Mutational analysis of a minibinder against a nucleotidyl transferase domain

The target is the polymerase nucleotidyl transferase domain-containing protein from Intrasporangium oryzae.

Target sequence: MDSPNDERLADALLGLDSVVAVFLGGSRATGVDDARSDTDLYAVHRGSVAPGPERAAALAPLADGGEVREETAWGPEDHLHVGGGLVEVVHLELGGLRDLVDRAYTDGLGDEGFATAFLHTVNAGLVLRDPEGEVAALQVRLVTYPEV

Starting minibinder sequence: EERRELREELRRLSERRGIDMEEFREAFRSLRRIIRRLNLSEEETEATIRAYVEQLKRLFGLSDEEAEILYRVFREEL

Backbone model:
């Protein structure tokens, strides 16, 4: 379930040279959302994730004056307030995402014994911008994989 | 510093157990959503992190030491 702010955020992210796709996760992706629910966006980068200053320049005009750059234990995220709601942007490298999908595809159903919550997030994601079809292609692979 | 060392310990755990960092991120984000949605107090938050990490310990087959690393990371990232 997207909104005008979601599309504006996705367009801003796509303006970064490295970003090839943006998808929406969490309750917003499943359509059980309300106006006060947090927004989880995933920006997929070809190559390295864009530097914090570039991300800040792209996102800050949409923010209600909030901080837009954060380094976390699992990698870069941006946290900002937009329209009175919290928006969190997770930044992913396409190569890493492809490797993860490849491993799930080749390991088979129940082989490693661990179902990945992240691959479910990717598969259920609501694609907002994907001009070259990179995320859509991964989602197709995940749907044809029996365990997802 | 201690924060750097803790993150390095998490990376080694990820490699040793074959658990992608993205799995830890998603687990953390699920925990954080619960804490935020229920407006948990500091005391309730602490208990919730401990219980959640104990569940992850069982899920990932972690040792007590490895679970403590995960607990400390989750507290630091909140």
């Amino acid at each position: 379930m997207d909104s005008p702010n979601d599309e504006r955020l996705a367009d801003a992210l796509l303006g970064l040279d490295s970003v090839v796709a943006v998808f929406l996760g969490g309750s917003r992706a499943t359509g059980v959302d309300d106006a006060r629910s947090d927004t989880d966006l995933y920006a997929v980068h070809r190559g390295s994730v864009a530097p914090g200053p570039e991300r800040a320049a792209a996102l800050a005009p949409l923010a209600d004056g909030g901080e837009v750059r954060e380094e976390t234990a699992w990698g870069p995220e941006d946290h900002l307030h937009v329209g009175g709601g919290l928006v969190e942007v997770v930044h992913l490298e396409l190569g890493g995402l492809r490797d993860l999908v490849d491993r799930a595809y080749t390991d088979g159903l129940g082989d490693e014994g661990f179902a990945t919550a992240f691959l479910h997030t990717v598969n259920a994601g609501l694609v907002l911008r994907d001009p070259e079809g990179e995320v859509a292609a991964l989602q197709v692979r995940l749907v044809t994989y029996p365990e997802v | 510093e201690e924060r750097r060392e803790l993150r390095e310990e998490l990376r080694r755990l990820s490699e040793r157990r074959g658990i992608d960092m993205e799995e830890f991120r998603e687990a953390f984000r699920s925990l954080r959503r619960i804490i935020r949605r229920l407006n948990l107090s500091e005391e309730e938050t602490e208990a919730t992190i401990r219980a959640y990490v104990e569940q992850l310990k069982r899920l990932f087959g972690l040792s007590d030491e490895e679970a403590e690393i995960l607990y400390r990371v989750f507290r630091e990232e909140l």

All structures and outcomes described here are model predictions rather than experimental results.

With E23M and R36Y, both in binder helix 2, predicted binding goes down relative to the starting design, which remains the reference (the best design so far). In the reference, Glu23 lies against target Phe114 and Thr116 and hydrogen bonds to Thr116 and the Ala117 backbone, while Arg36 forms salt bridges with target Asp38 and Glu88. The variant cannot be placed reliably on the target. Loss of these polar interactions is a plausible cause, but the two mutations cannot be separated.

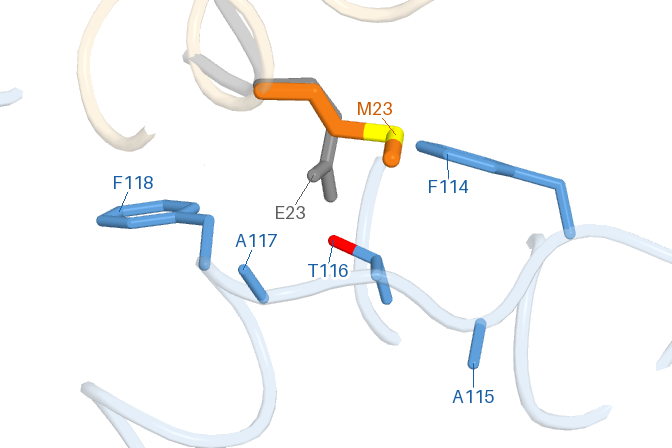
E23M laid onto the reference pose near target Phe114, Thr116 and Ala117, with the old side chain gray, the new one orange and target residues blue. In every panel, a dashed line is a polar contact in that particular model; the description keeps to bonds found in a majority of the models.

Bearing R36A and E77V, the binder is predicted to bind less strongly, and the reference is kept. Again there is no dependable model of the complex. Alanine cannot make the salt bridges of Arg36, and valine lacks the carboxylate of binder Glu77, a helix 4 residue that rests on target Thr72, Ala73 and Trp74 and hydrogen bonds to the Ala73 backbone. Both variants lacking Arg36 fare worse, which suggests that its charge matters, although each carries a second mutation.

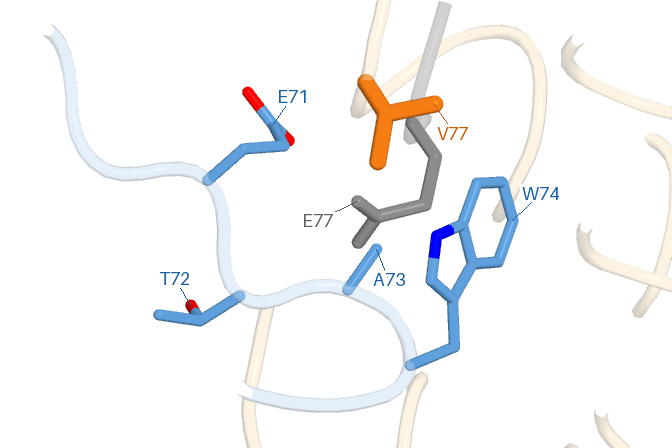
E77V beside target Thr72, Ala73 and Trp74.

The variant combining I19Q and E22Q is computed to be stabilizing for binding and becomes the reference. Ile19, in the loop before helix 2, has no consistent target contact, and Gln19 only grazes target Gly96 and Arg103. Residue 22 touches target Phe118 both before and after. Binder Glu26 gains packing against target Tyr42 and Ala117, while some contacts elsewhere lapse. Removing a negative charge beside an aromatic ring on an acidic target may help, though neither mutation is tested alone.

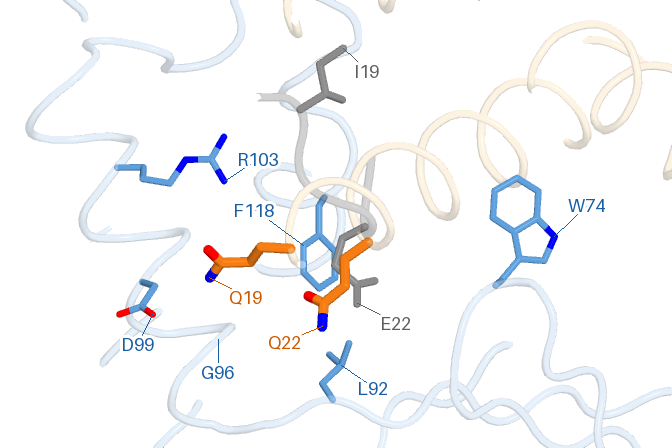
E22Q and I19Q with target Gly96, Arg103 and Phe118.

The R7I, E23N variant is expected to bind more avidly than the reference, and both mutations are carried forward. In helix 1, residue 7 trades a salt bridge with target Glu71 for nonpolar contact with target Ala73. Glu23, which in the current reference lies against target Phe118, gives way to an asparagine that contacts target Phe114 and Ala115 and hydrogen bonds to the backbone of Ala115 and Phe118. An amide can both donate and accept hydrogen bonds, which may suit this stretch of backbone. The binder also shifts, bringing Gln19 onto target Phe114 and Ala115 and letting Gln22 bond to the target Trp74 backbone, so the gain may be distributed.

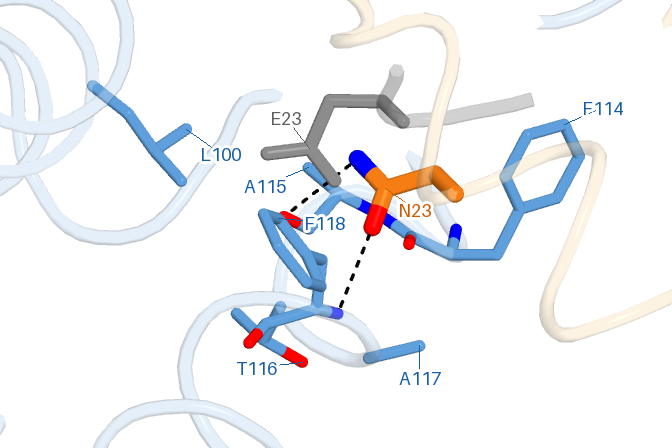
E23N next to target Phe114, Ala115 and Phe118.

With the reference as the baseline, L10F together with F60L raises predicted affinity, and this variant takes its place. Leu10 in helix 1 touches target Trp74, whereas the larger Phe10 covers both Ala73 and Trp74. In helix 3, Leu60 preserves the contact of Phe60 with target Phe114, which binder Leu56 now joins. Binder Arg11 also gains a hydrogen bond to the target Ala73 backbone. Fuller packing around the two target rings is a likely explanation.

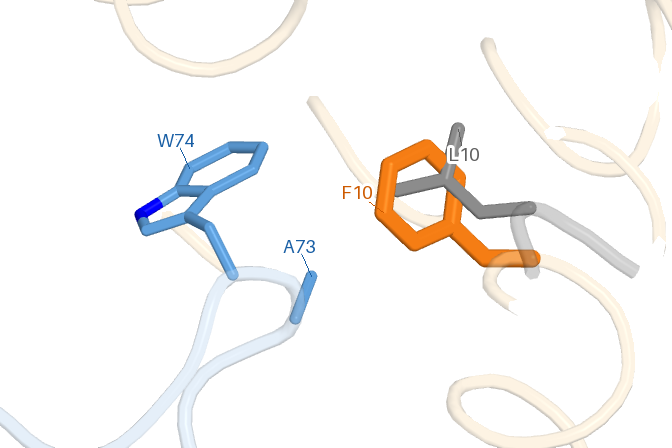
L10F beside target Ala73 and Trp74.

When R29K and I34E are introduced in helix 2, modelled binding goes up, and both are retained. Arg29 forms salt bridges with target Asp40 and Glu88, whereas Lys29 keeps only the one to Asp40. Residue 34 has no persistent target contact in either form. Binder Arg25 also loses contact with target Val90, and binder Arg37 its salt bridge to target Asp34. The contacts do not explain the improvement.

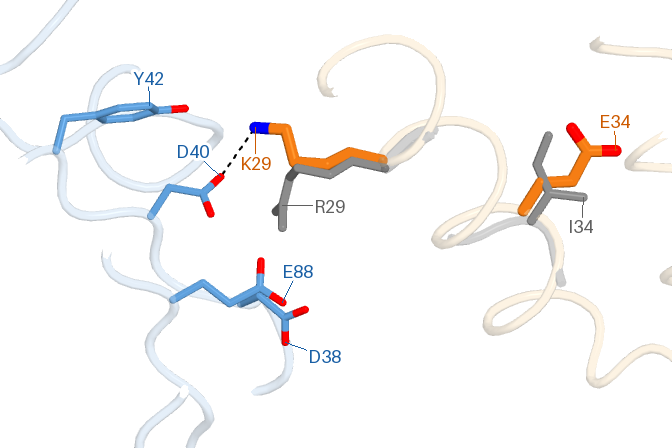
R29K and I34E with target Asp38, Asp40 and Glu88.

Carrying L56I and L59R in helix 3, the binder has about the same predicted binding strength, so the reference stands. Ile56 meets target Phe114 as leucine does. Leu59 also packs on that ring, while Arg59 only brushes target Asp111, Gly113 and Phe114. Close packing from position 59 thus appears dispensable in this setting.

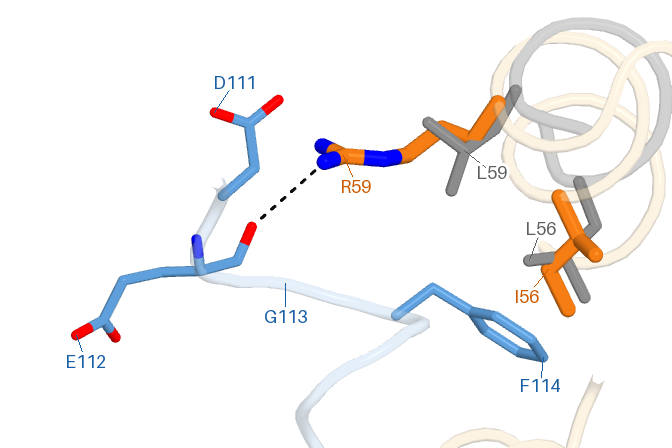
L59R and L56I near target Asp111, Gly113 and Phe114.

For E26I with E76S, the computed verdict is roughly neutral for binding, and neither is adopted. Glu26 in helix 2 contacts target Ala117 and hydrogen bonds to target Thr121. Isoleucine gives up that bond but touches both Ala117 and Phe118, so added nonpolar contact may offset the loss. Residue 76, in helix 4, makes no stable target contact before or after.

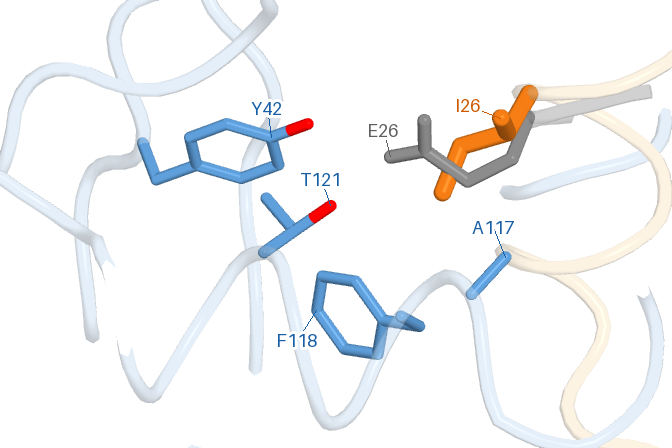
E26I among target Tyr42, Ala117, Phe118 and Thr121.

The M21G, F24M variant is predicted to bind less avidly than the reference and is set aside. Met21 in helix 2 packs against target Trp74, which glycine scarcely reaches. Met24 still touches target Trp74 and Phe114, as Phe24 does, but replaces a rigid ring with a flexible chain. Thinner cover over Trp74 and the low helix propensity of glycine could both contribute.

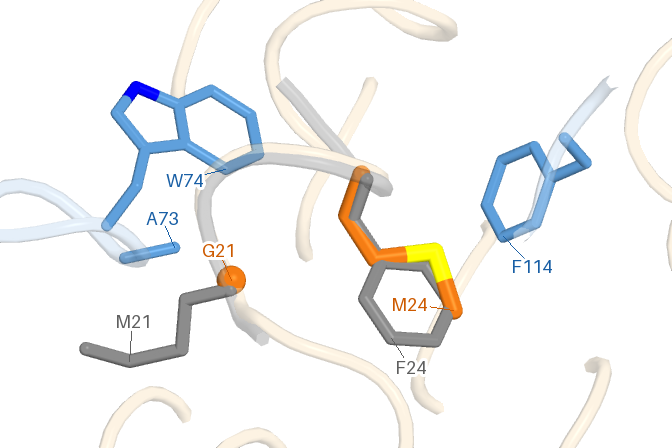
F24M and M21G with target Ala73, Trp74 and Phe114.

Relative to the reference, D20F with F74L lowers predicted affinity, and the pair is dropped. Loop residue 20 contacts target Leu100 as either aspartate or phenylalanine, so the ring finds no new partner. In helix 4, Phe74 packs against target Trp74, while the shorter leucine makes only glancing contact. This loosening around Trp74 is the more evident candidate, although D20F may share responsibility.

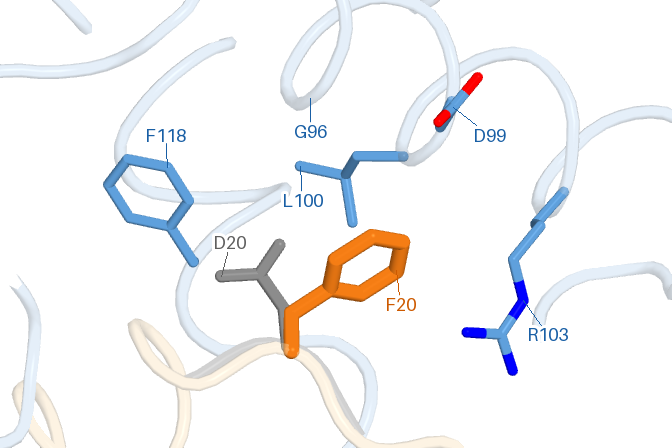
D20F near target Asp99, Leu100 and Arg103.

With R4K and L56I, predicted binding stays about where it is, and the reference is unchanged. Arg4 in helix 1 forms a salt bridge with target Glu71 that lysine does not maintain. Ile56 again keeps contact with target Phe114, although binder Leu59 loses it. The Arg4 salt bridge seems to contribute little, as is common for ion pairs exposed to water.

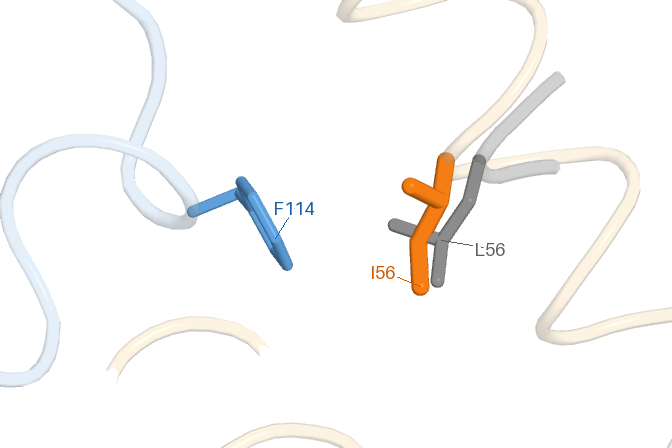
L56I beside target Phe114.

Bearing Q22V and E26F in helix 2, the binder is modelled to bind far less strongly, and neither mutation is kept. Gln22 hydrogen bonds to the target Trp74 backbone and lies against target Leu92 and Phe118; valine touches Leu100 and Phe118 but cannot supply that bond. Phe26 exchanges the hydrogen bond to target Thr121 for broader contact across Phe114, Ala117 and Phe118, and binder Gln19 comes away from target Phe114 and Ala115. Since the variant with Ile26 tolerates losing the Thr121 bond, the loss of Gln22 or the bulk of Phe26 is the likelier cause.

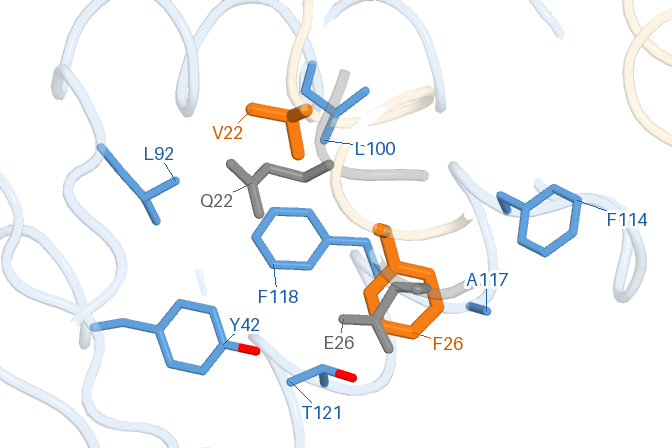
Q22V and E26F with target Leu92, Leu100, Phe114, Phe118 and Thr121.

The combination of R32K and L56A is computed to be strongly destabilizing for binding and is not carried forward. Arg32 in helix 2 bridges target Asp38 and Glu88, whereas lysine pairs only with Glu88. Ala56 still touches target Phe114 but offers much less surface, and helix 1 loses contacts with target Glu71 and Ala73. The broad guanidinium group may be needed to span both acids. Alternatively, position 56, which accepts isoleucine, may need bulk to support the interface or the binder's own core.

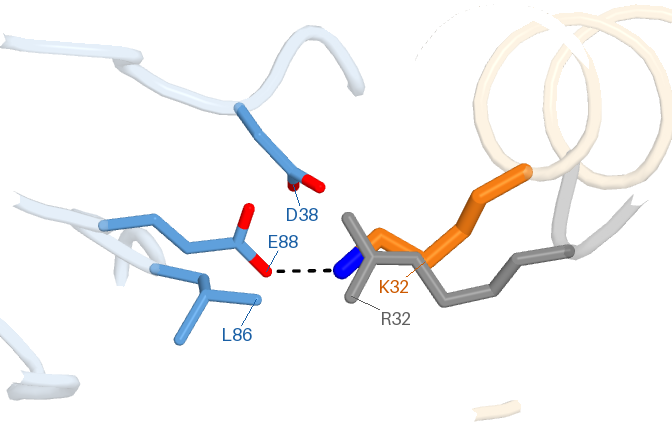
R32K near target Asp38, Leu86 and Glu88.

The L60H, F74M variant is expected to bind far less avidly than the reference, which is retained. His60 remains against target Phe114 but puts a polar ring where leucine offers a hydrocarbon surface, and binder Leu59 loses its contact there. Met74 does not sustain the packing of Phe74 on target Trp74. Disturbing both aromatic sites at once could account for the size of the loss.

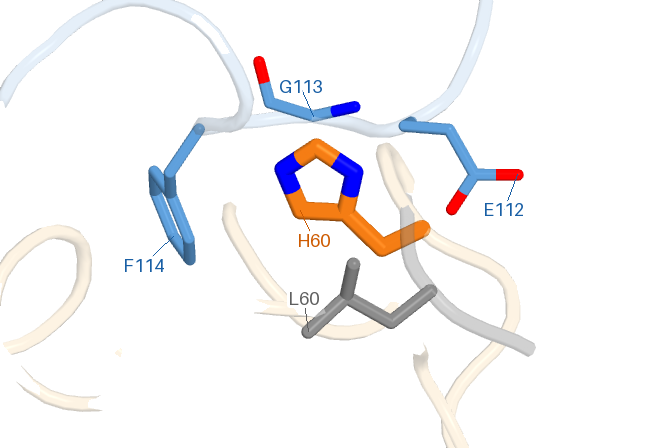
L60H beside target Glu112, Gly113 and Phe114.

Against the same baseline, F10V with F74P sharply lowers predicted affinity and is rejected. Val10 keeps contact with target Trp74 but, unlike Phe10, misses Ala73. Pro74 loses the contact with target Trp74 and probably distorts helix 4. The hydrogen bonds from binder Arg11 to the target Thr72 and Ala73 backbone also disappear. Every replacement of Phe74 accompanies weaker predicted binding, although always alongside another mutation.

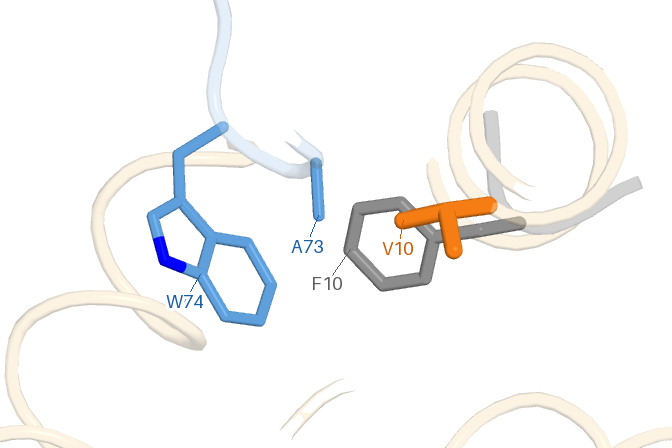
F10V next to target Ala73 and Trp74.

With R3D and R25T, predicted binding falls steeply, and the reference stays. Arg3 in helix 1 hydrogen bonds to the target Glu71 backbone. Arg25 in helix 2 lies against target Trp74 and forms salt bridges with target Asp40, Glu77 and Glu88. The variant has no reliable bound arrangement, so its contacts are unknown. A short, neutral threonine could not reproduce that network, and Asp3 may be repelled by target Glu71.

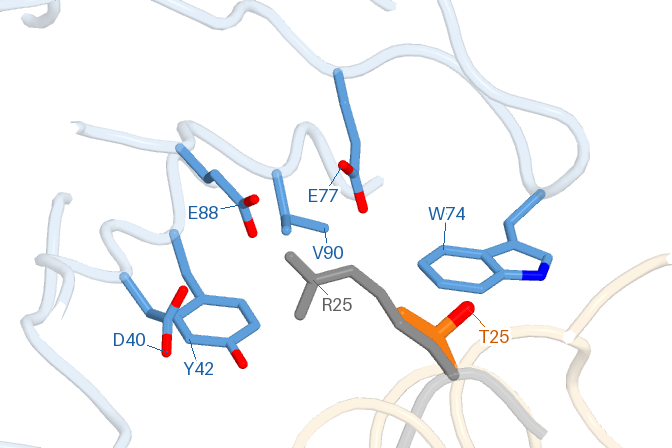
R25T with target Asp40, Trp74, Glu77 and Glu88.

The best design overall carries R7I, L10F, I19Q, E22Q, E23N, R29K, I34E and F60L. Its interface is modelled with confidence, and it is predicted to bind far better than the starting design.

Final sequence: EERRELIEEFRRLSERRGQDMQNFREAFKSLRREIRRLNLSEEETEATIRAYVEQLKRLLGLSDEEAEILYRVFREEL

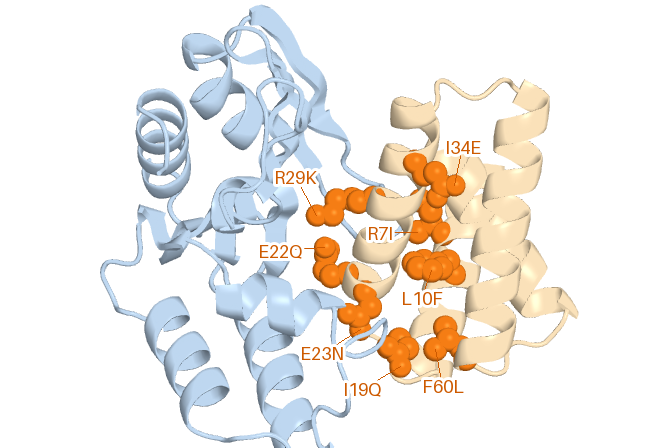
The final complex, with the target pale blue, the binder pale orange and side chains that differ from the start as orange spheres.

The predictions favor a binder that encloses two aromatic loop residues of the target, Trp74 and Phe114, in sizeable hydrophobic side chains, although paired mutations make each individual role an inference. Binder Phe10, Met21, Phe28, Val73 and Phe74 surround Trp74, with Ile7 and Glu77 along the same target loop. Binder Leu56 and Leu60 cover Phe114, and Phe24 touches both rings. Neutral amides are favored at binder positions 22 and 23, where they hydrogen bond to the target backbone. The target's acidic patch of Asp38, Asp40, Glu77 and Glu88 is best matched by positive charge along helix 2, with arginine at 25, 32 and 36 and lysine sufficient at 29.

Binder positions 4, 26, 59 and 76 accept some change, as does 56 if it stays a large aliphatic residue. The predictions disfavor shrinking the side chains around Trp74, placing alanine at 56 or histidine at 60, replacing Gln22 and Glu26 together with hydrophobic residues, and giving up the arginines at 25, 32 or 36.